The target is a CARDB domain-containing protein.

Target sequence: MAAGKLGAAVPPAEVDTTVYTVPAETVTTLNISVVNRGVDASVLSVAITTNEVPADEDFIEYGLSIPASGVFERTALVAGPGENIIVQASTGSCSVRIFGFEEVA

Starting minibinder sequence: MMTEEDLEVMMTFIETMAASGDLDDEQYEELADLFQELYDTQGTEDAEEVFTEVEEVIDEYFDDPDHKAFAKAMIDYMKKLNS

The predicted pose of the binder on its target:
């Protein structure tokens, strides 16, 4: 079992970026924090999926505008074995951090 | 037994809540002190009382149901490590 920082990334502008993948036989309870470090608003989408590319039903946030210096947070998310946390931002200025704890499924 | 990484999860959570404005400075400092005490007393009989206090403070300080749910799941995880 592991806890702490599970993943971190700065997604390239308009590129779906996998920030964290839940290990096999693992269930993860996690928090996602995104800060827009840029001077322009950024449009954010977040998905949890076993796919490499999110399907429409995989999104937990879609098209949210985060202002300059703004923060997005989502907590109490539970992801199962093999699920990817995928983030896309319209700008390259968003720092994504995933933290939480992993338990044996 | 909780590791330093486990303590960092708890501290990161309240740091995030303080940054978003869901905790004020006094609430943040109280929870930080309690989390440190929990780590320091782990494996002792004092830990159970500290866990109880932490759970009560979480119920009192968090209004957002998602934040409360994450905090409770996090503490339950830490309890399993301390059993």

All structures and outcomes described here are computed predictions rather than measurements, and real binding may differ.

Judged against the starting design, the F70T/A73L variant's predicted hold on the target is looser. Both swaps lie in binder helix 4, where an aromatic ring gives way to a small polar threonine and a nearby alanine grows into leucine. Neither design can be placed reliably on the target, so contacts cannot explain the loss, and the starting design is kept.

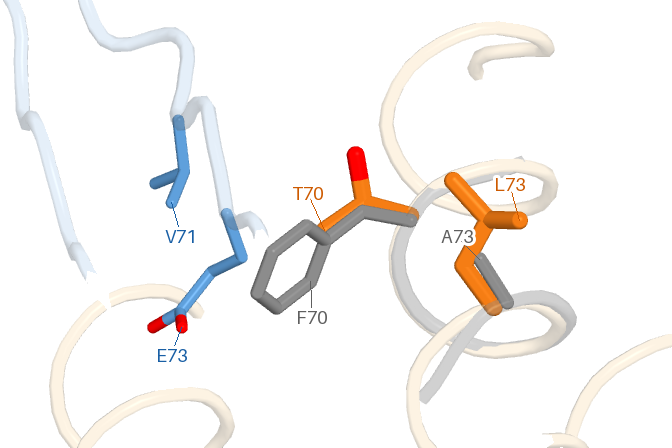
F70T/A73L is shown near target Val71 and Glu73, with old side chains in gray, new ones in orange and target residues in blue. Dashes in these pictures mark polar contacts in a single prediction; the text counts only contacts that most of the models share.

The T12N/H67R variant is expected to bind less tightly than the best design so far. Thr12 in binder helix 1 becomes the more polar asparagine, while His67 in helix 4 becomes a long, positively charged arginine. The binding position is uncertain both before and after, and neither swap is carried forward.

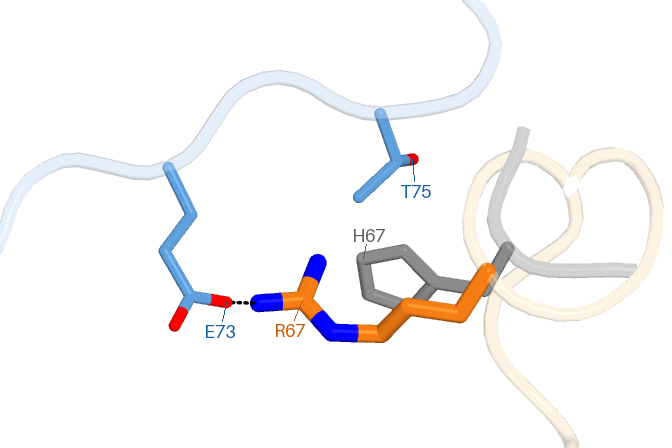
H67R is shown with target Glu73 and Thr75.

What is modeled next is F13R/M74V, and it appears to impair binding. The binder exchanges a hydrophobic ring in helix 1 for a charge, and a flexible methionine in helix 4 for valine, which is generally less suited to helices. Either could be costly, but no dependable contacts are available to distinguish them. Both are dropped.

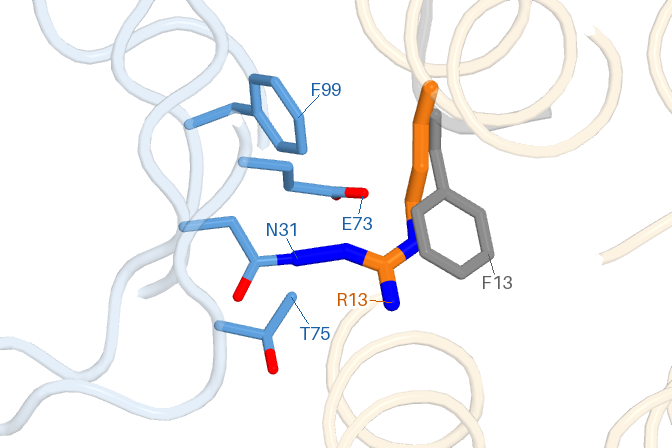
F13R is shown with target Asn31, Glu73, Thr75 and Phe99.

Compared with the best design so far, the H67N/F70Y variant has a weaker computed hold. In binder helix 4, histidine becomes a smaller amide and the ring at position 70 gains a hydroxyl group. These modest chemical changes leave the binder without a settled position on the target, and they are set aside.

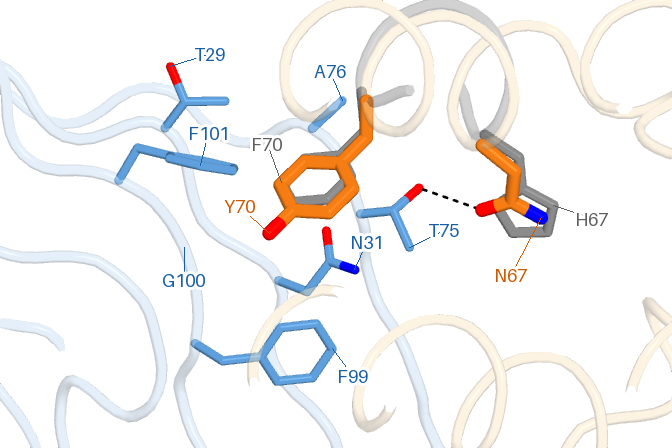
H67N/F70Y is shown with target residues including Thr29, Asn31, Ala76, Phe99 and Phe101.

The F13M/D76S variant is predicted to bind about as tightly as the best design so far. Unlike the starting design, however, it takes up a defined position. Met13 in binder helix 1 rests against target Thr29, Leu30, Phe99, Gly100 and Phe101 and makes a backbone hydrogen bond with target Asn31, while Ser76 in helix 4 only grazes target Glu103. A flexible hydrophobic side chain plausibly suits this partly aromatic strand surface, but the clearer placement brings no predicted gain, and the starting design remains in place.

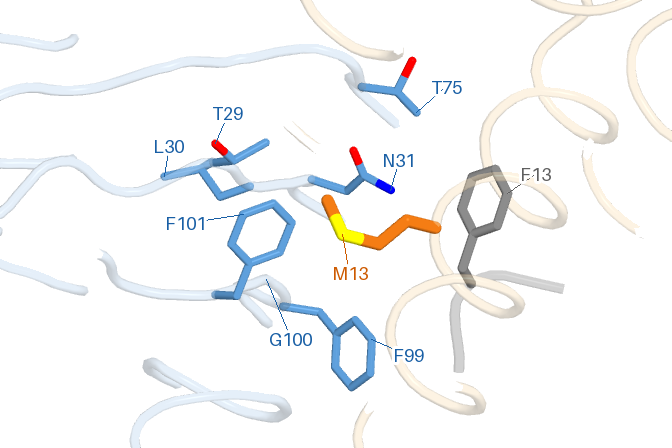
F13M is shown with target residues including Thr29, Leu30, Asn31, Phe99 and Phe101.

When V9E/F13L is modeled, it appears to weaken binding. Both swaps fall in binder helix 1, adding a negative charge at position 9 and replacing the ring at position 13 with a smaller aliphatic group. The reduced hydrophobic surface may matter, although no trustworthy interface emerges to support that reading. The pair is discarded.

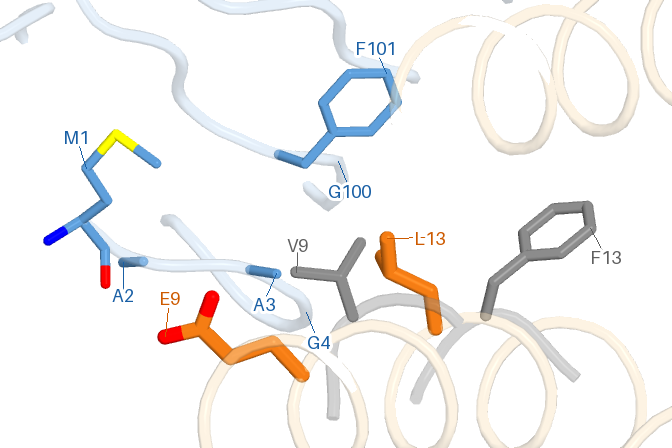
V9E/F13L is shown with target Met1 through Gly4, Gly100 and Phe101.

Set against the best design so far, the E5Q/F70L variant's expected grip is looser. Binder helix 1 loses a negative charge, and position 70 in helix 4 stays hydrophobic but is no longer aromatic. The docking arrangement remains unresolved, leaving the cause open, and neither swap is retained.

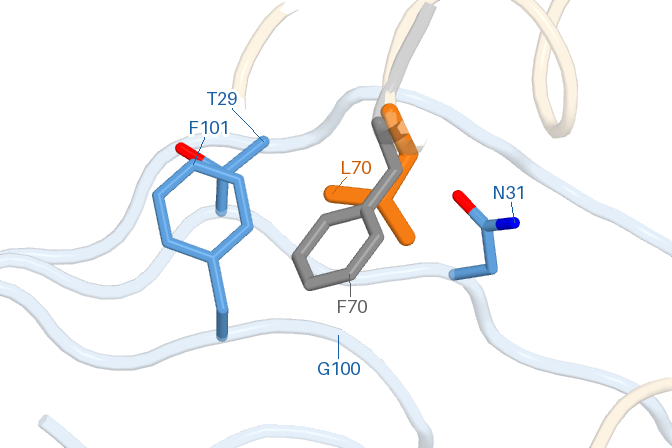
F70L is shown with target Thr29, Asn31, Gly100 and Phe101.

The complex with the F70N/L81F variant is computed to be less tight than that with the best design so far. Binder helix 4 gives up its ring at position 70 for a polar amide and gains a ring near its C-terminal end. Relocating the aromatic group yields no well-defined binding position, and the variant is dropped.

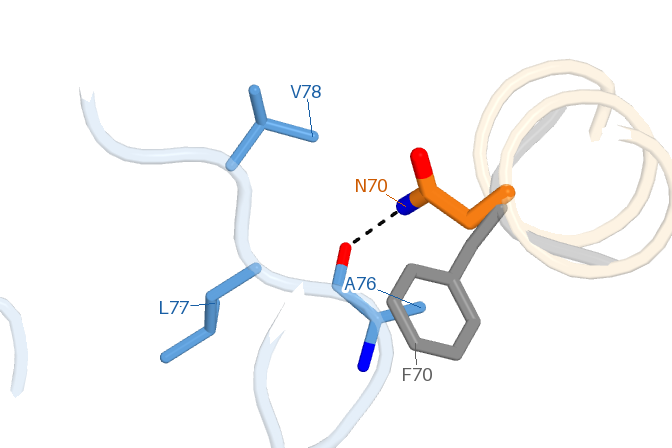
F70N is shown with target Ala76, Leu77 and Val78.

The modeled change in this case is D66Y/K80Y, and it appears to impair binding. Tyrosines replace an acidic and a basic residue toward opposite ends of binder helix 4. Tyrosine often serves interfaces well, but here the added rings produce no credible set of contacts, so the original charges stay.

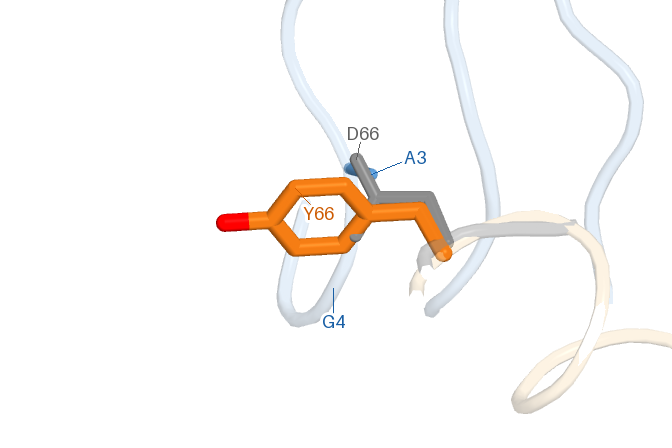
D66Y is shown with target Ala3 and Gly4.

Judged against the best design so far, the F70G/K80R variant's predicted hold is weaker. In binder helix 4, position 70 loses its side chain altogether, while position 80 keeps its positive charge. Glycine may loosen the helix as well as remove hydrophobic surface, though the uncertain placement makes this conjecture. The starting design is again kept.

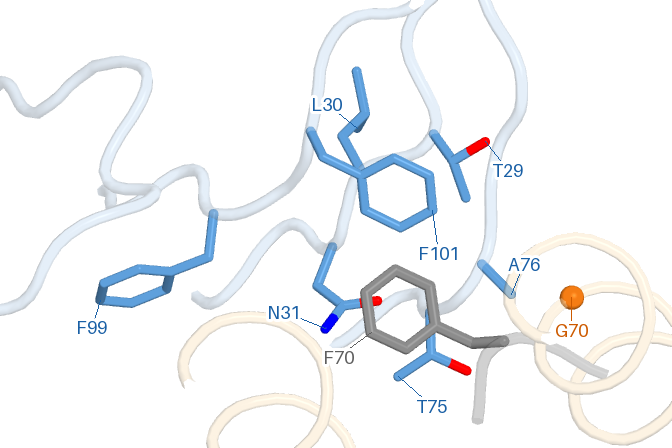
F70G is shown with target residues including Thr29, Leu30, Ala76, Phe99 and Phe101.

The T12M/Y77H variant is predicted to bind far more tightly than the best design so far, and both swaps are carried forward. Where the starting design has no reliable position, this variant forms a defined interface. Met12 in binder helix 1 lies against target Gly4 and Lys5 in a loop, and target Arg97 and Phe99 in a strand. His77 in binder helix 4 contacts target Phe101 and Glu103, forming a hydrogen bond to the glutamate.

Methionine is longer and more hydrophobic than threonine, which probably lets it reach the target's aromatic ring and the aliphatic stems of its lysine and arginine. Histidine offers a ring more compact than tyrosine's, with a nitrogen able to donate a hydrogen bond. Because the swaps arrive together, the gain cannot be assigned to either alone.

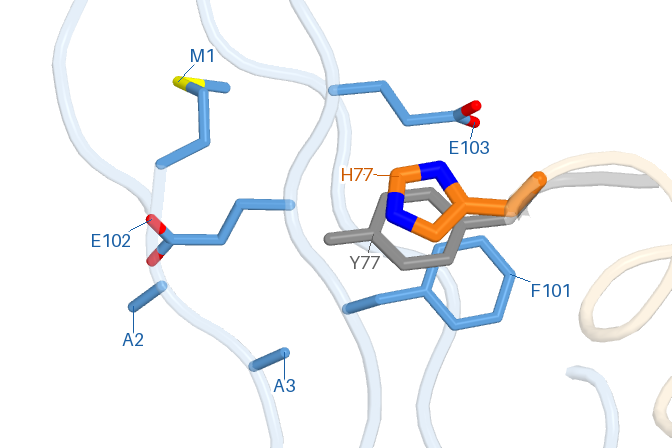
Y77H is shown with target Met1 through Ala3 and Phe101 through Glu103.

Modeled on this new background, V9Y/A69M appears to impair binding severely. Val9 in binder helix 1 otherwise sits against target Ala3, Gly4 and Gly100, while Ala69 in helix 4 just brushes target Ala76. After the swaps, the binder has no dependable placement. Contact with such small residues suggests a close approach to the target backbone, with little room for tyrosine, although the larger methionine may also contribute. Neither is kept.

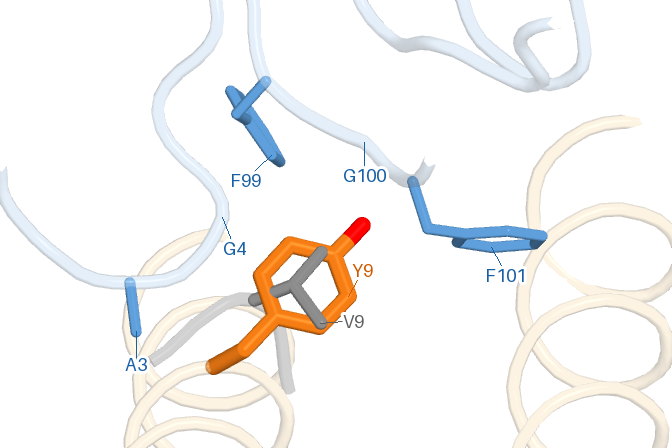
V9Y is shown with target Ala3, Gly4 and Phe99 through Phe101.

Relative to the best design so far, the E8R/H77F variant's computed hold is much looser. Before the swaps, Glu8 in binder helix 1 touches target Gly4, and binder His77 engages target Phe101 and Glu103; afterward the interface is unresolved. Phenylalanine preserves a ring but cannot supply histidine's hydrogen bond to the glutamate. That loss is a plausible cause, as is the charge reversal at position 8, and the variant is set aside.

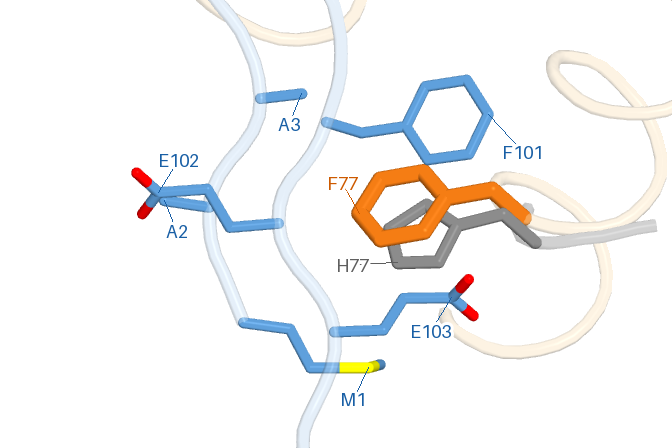
H77F is shown with target residues including Phe101, Glu102 and Glu103.

The V9L/F70I variant is expected to bind far less tightly than the best design so far. It removes binder Phe70, which spreads across target Thr29, Leu30, Asn31, Ala76, Phe99 and Phe101, and enlarges binder Val9 beside the target's glycines. Although both new side chains are hydrophobic, the defined binding position disappears. Shape therefore seems to matter at one or both sites, and the original residues remain.

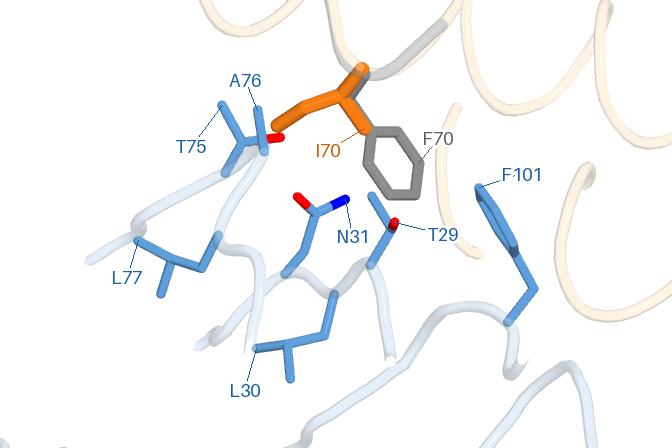
F70I is shown with target residues including Thr29, Leu30, Asn31, Ala76 and Phe101.

What is modeled here is M74L/H77V, and it appears to weaken binding greatly. Met74 and His77 lie about a turn apart in binder helix 4, and both lean on target Phe101. With branched aliphatic residues in their place, the binder can no longer be positioned with confidence. The swaps may disturb packing around that ring, and valine's side chain cannot hydrogen bond to target Glu103. Both are dropped.

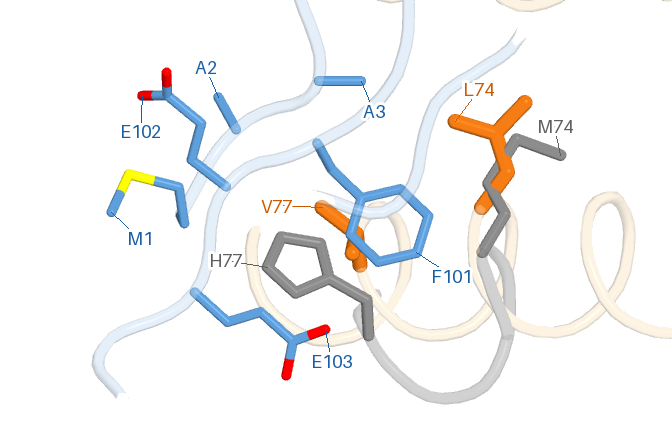
M74L/H77V is shown with target Met1 through Ala3 and Phe101 through Glu103.

Compared with the best design so far, the E8F/F70H variant has a far weaker predicted grip. A bulky ring replaces binder Glu8 next to target Gly4, and a smaller, more polar ring replaces binder Phe70 against target Phe99, Phe101 and their neighbors. No reliable contacts remain. Histidine may be too polar for this largely hydrophobic patch, but its effect is inseparable from that of E8F, and the pair is discarded.

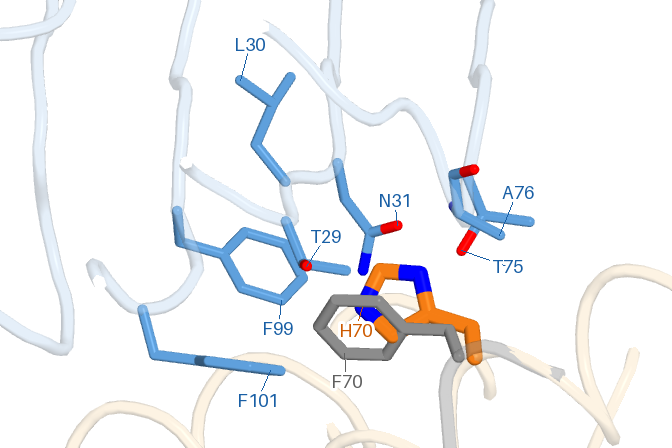
F70H is shown with target residues including Thr29, Leu30, Ala76, Phe99 and Phe101.

The complex with the T16N/A73S variant is computed to be much less tight than that with the best design so far. Thr16 in binder helix 1 normally rests on target Phe99, and Ala73 in helix 4 makes glancing contact with target Phe101. Both positions become more polar, and the docking arrangement becomes uncertain. The target's rings may prefer the methyl groups of the original residues, which are retained.

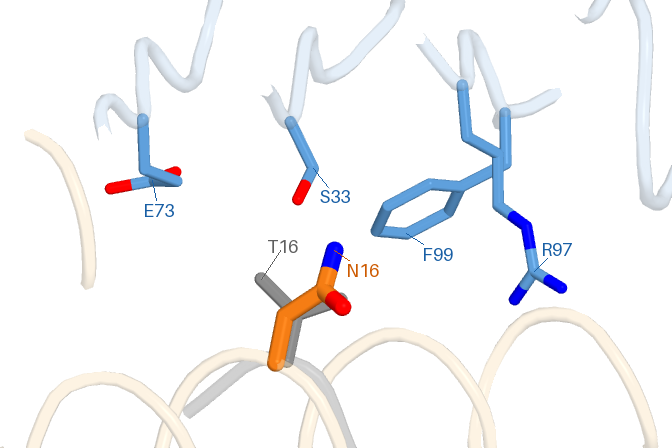
T16N is shown with target Ser33, Glu73, Arg97 and Phe99.

When I14A/V54I is modeled, it appears to enhance binding greatly, and both swaps are kept. Neither position 14 in binder helix 1 nor position 54 in helix 3 touches the target consistently, before or after, so direct contacts do not explain the gain. One possibility is that shrinking one side chain and enlarging the other adjusts how the binder's helices fit together and present the binding face.

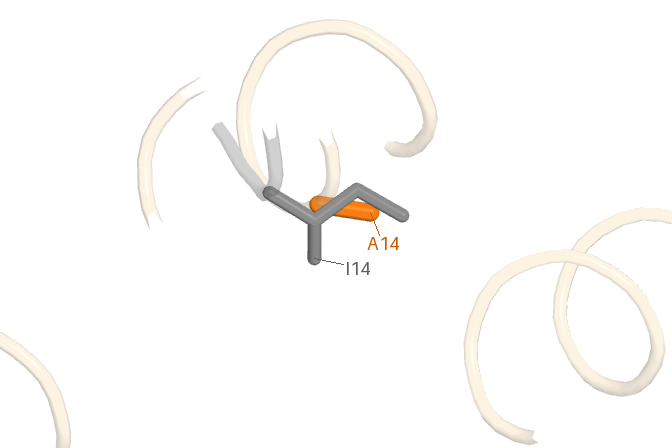
I14A is shown in the binder, with no target residue near enough to be drawn.

The best design overall is T12M/I14A/V54I/Y77H, which has a confidently modeled interface and is predicted to bind far better than the starting design.

Final minibinder sequence: MMTEEDLEVMMMFAETMAASGDLDDEQYEELADLFQELYDTQGTEDAEEVFTEIEEVIDEYFDDPDHKAFAKAMIDHMKKLNS

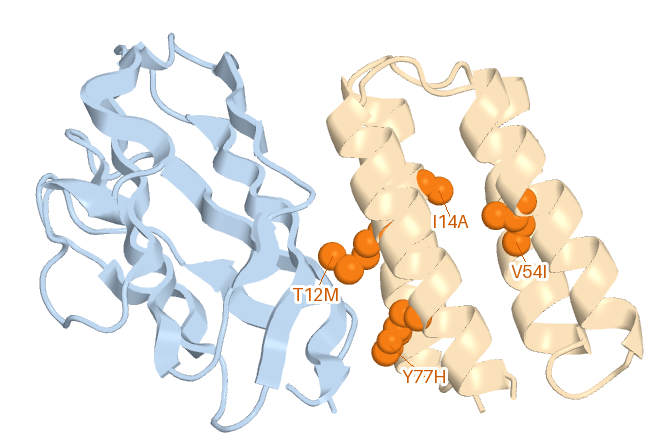
The whole final complex is shown with the target in pale blue, the binder in pale orange and the side chains changed by T12M/I14A/V54I/Y77H as orange spheres.

For this target, the predictions favor a binder whose helices 1 and 4 cover the strand surface around target Phe99 and Phe101. On binder helix 1, this means a long, flexible hydrophobic residue such as Met12, reaching target Gly4, Lys5, Arg97 and Phe99, with binder Thr16 also against that ring. A compact Val9 fits beside target Gly4 and Gly100, while binder Glu5 and Glu8 meet target Ala3 and Gly4, respectively. On binder helix 4, the preference is for the nonpolar ring of Phe70 across target Thr29, Leu30, Ala76, Phe99 and Phe101, and for a pliable Met74 against the last of these.

Polar contacts border this patch. Binder His77 both touches target Phe101 and hydrogen bonds to target Glu103, binder Lys80 forms a salt bridge with the same glutamate, and binder His67 hydrogen bonds to target Glu73. Outside the contact surface, binder Ala14 and Ile54 are favored as a pair. The predictions argue against enlarging binder Val9, replacing Phe70, removing the hydrogen-bonding group at position 77, or adding polarity at positions 16 and 73, though each caution rests on paired swaps rather than on an isolated change.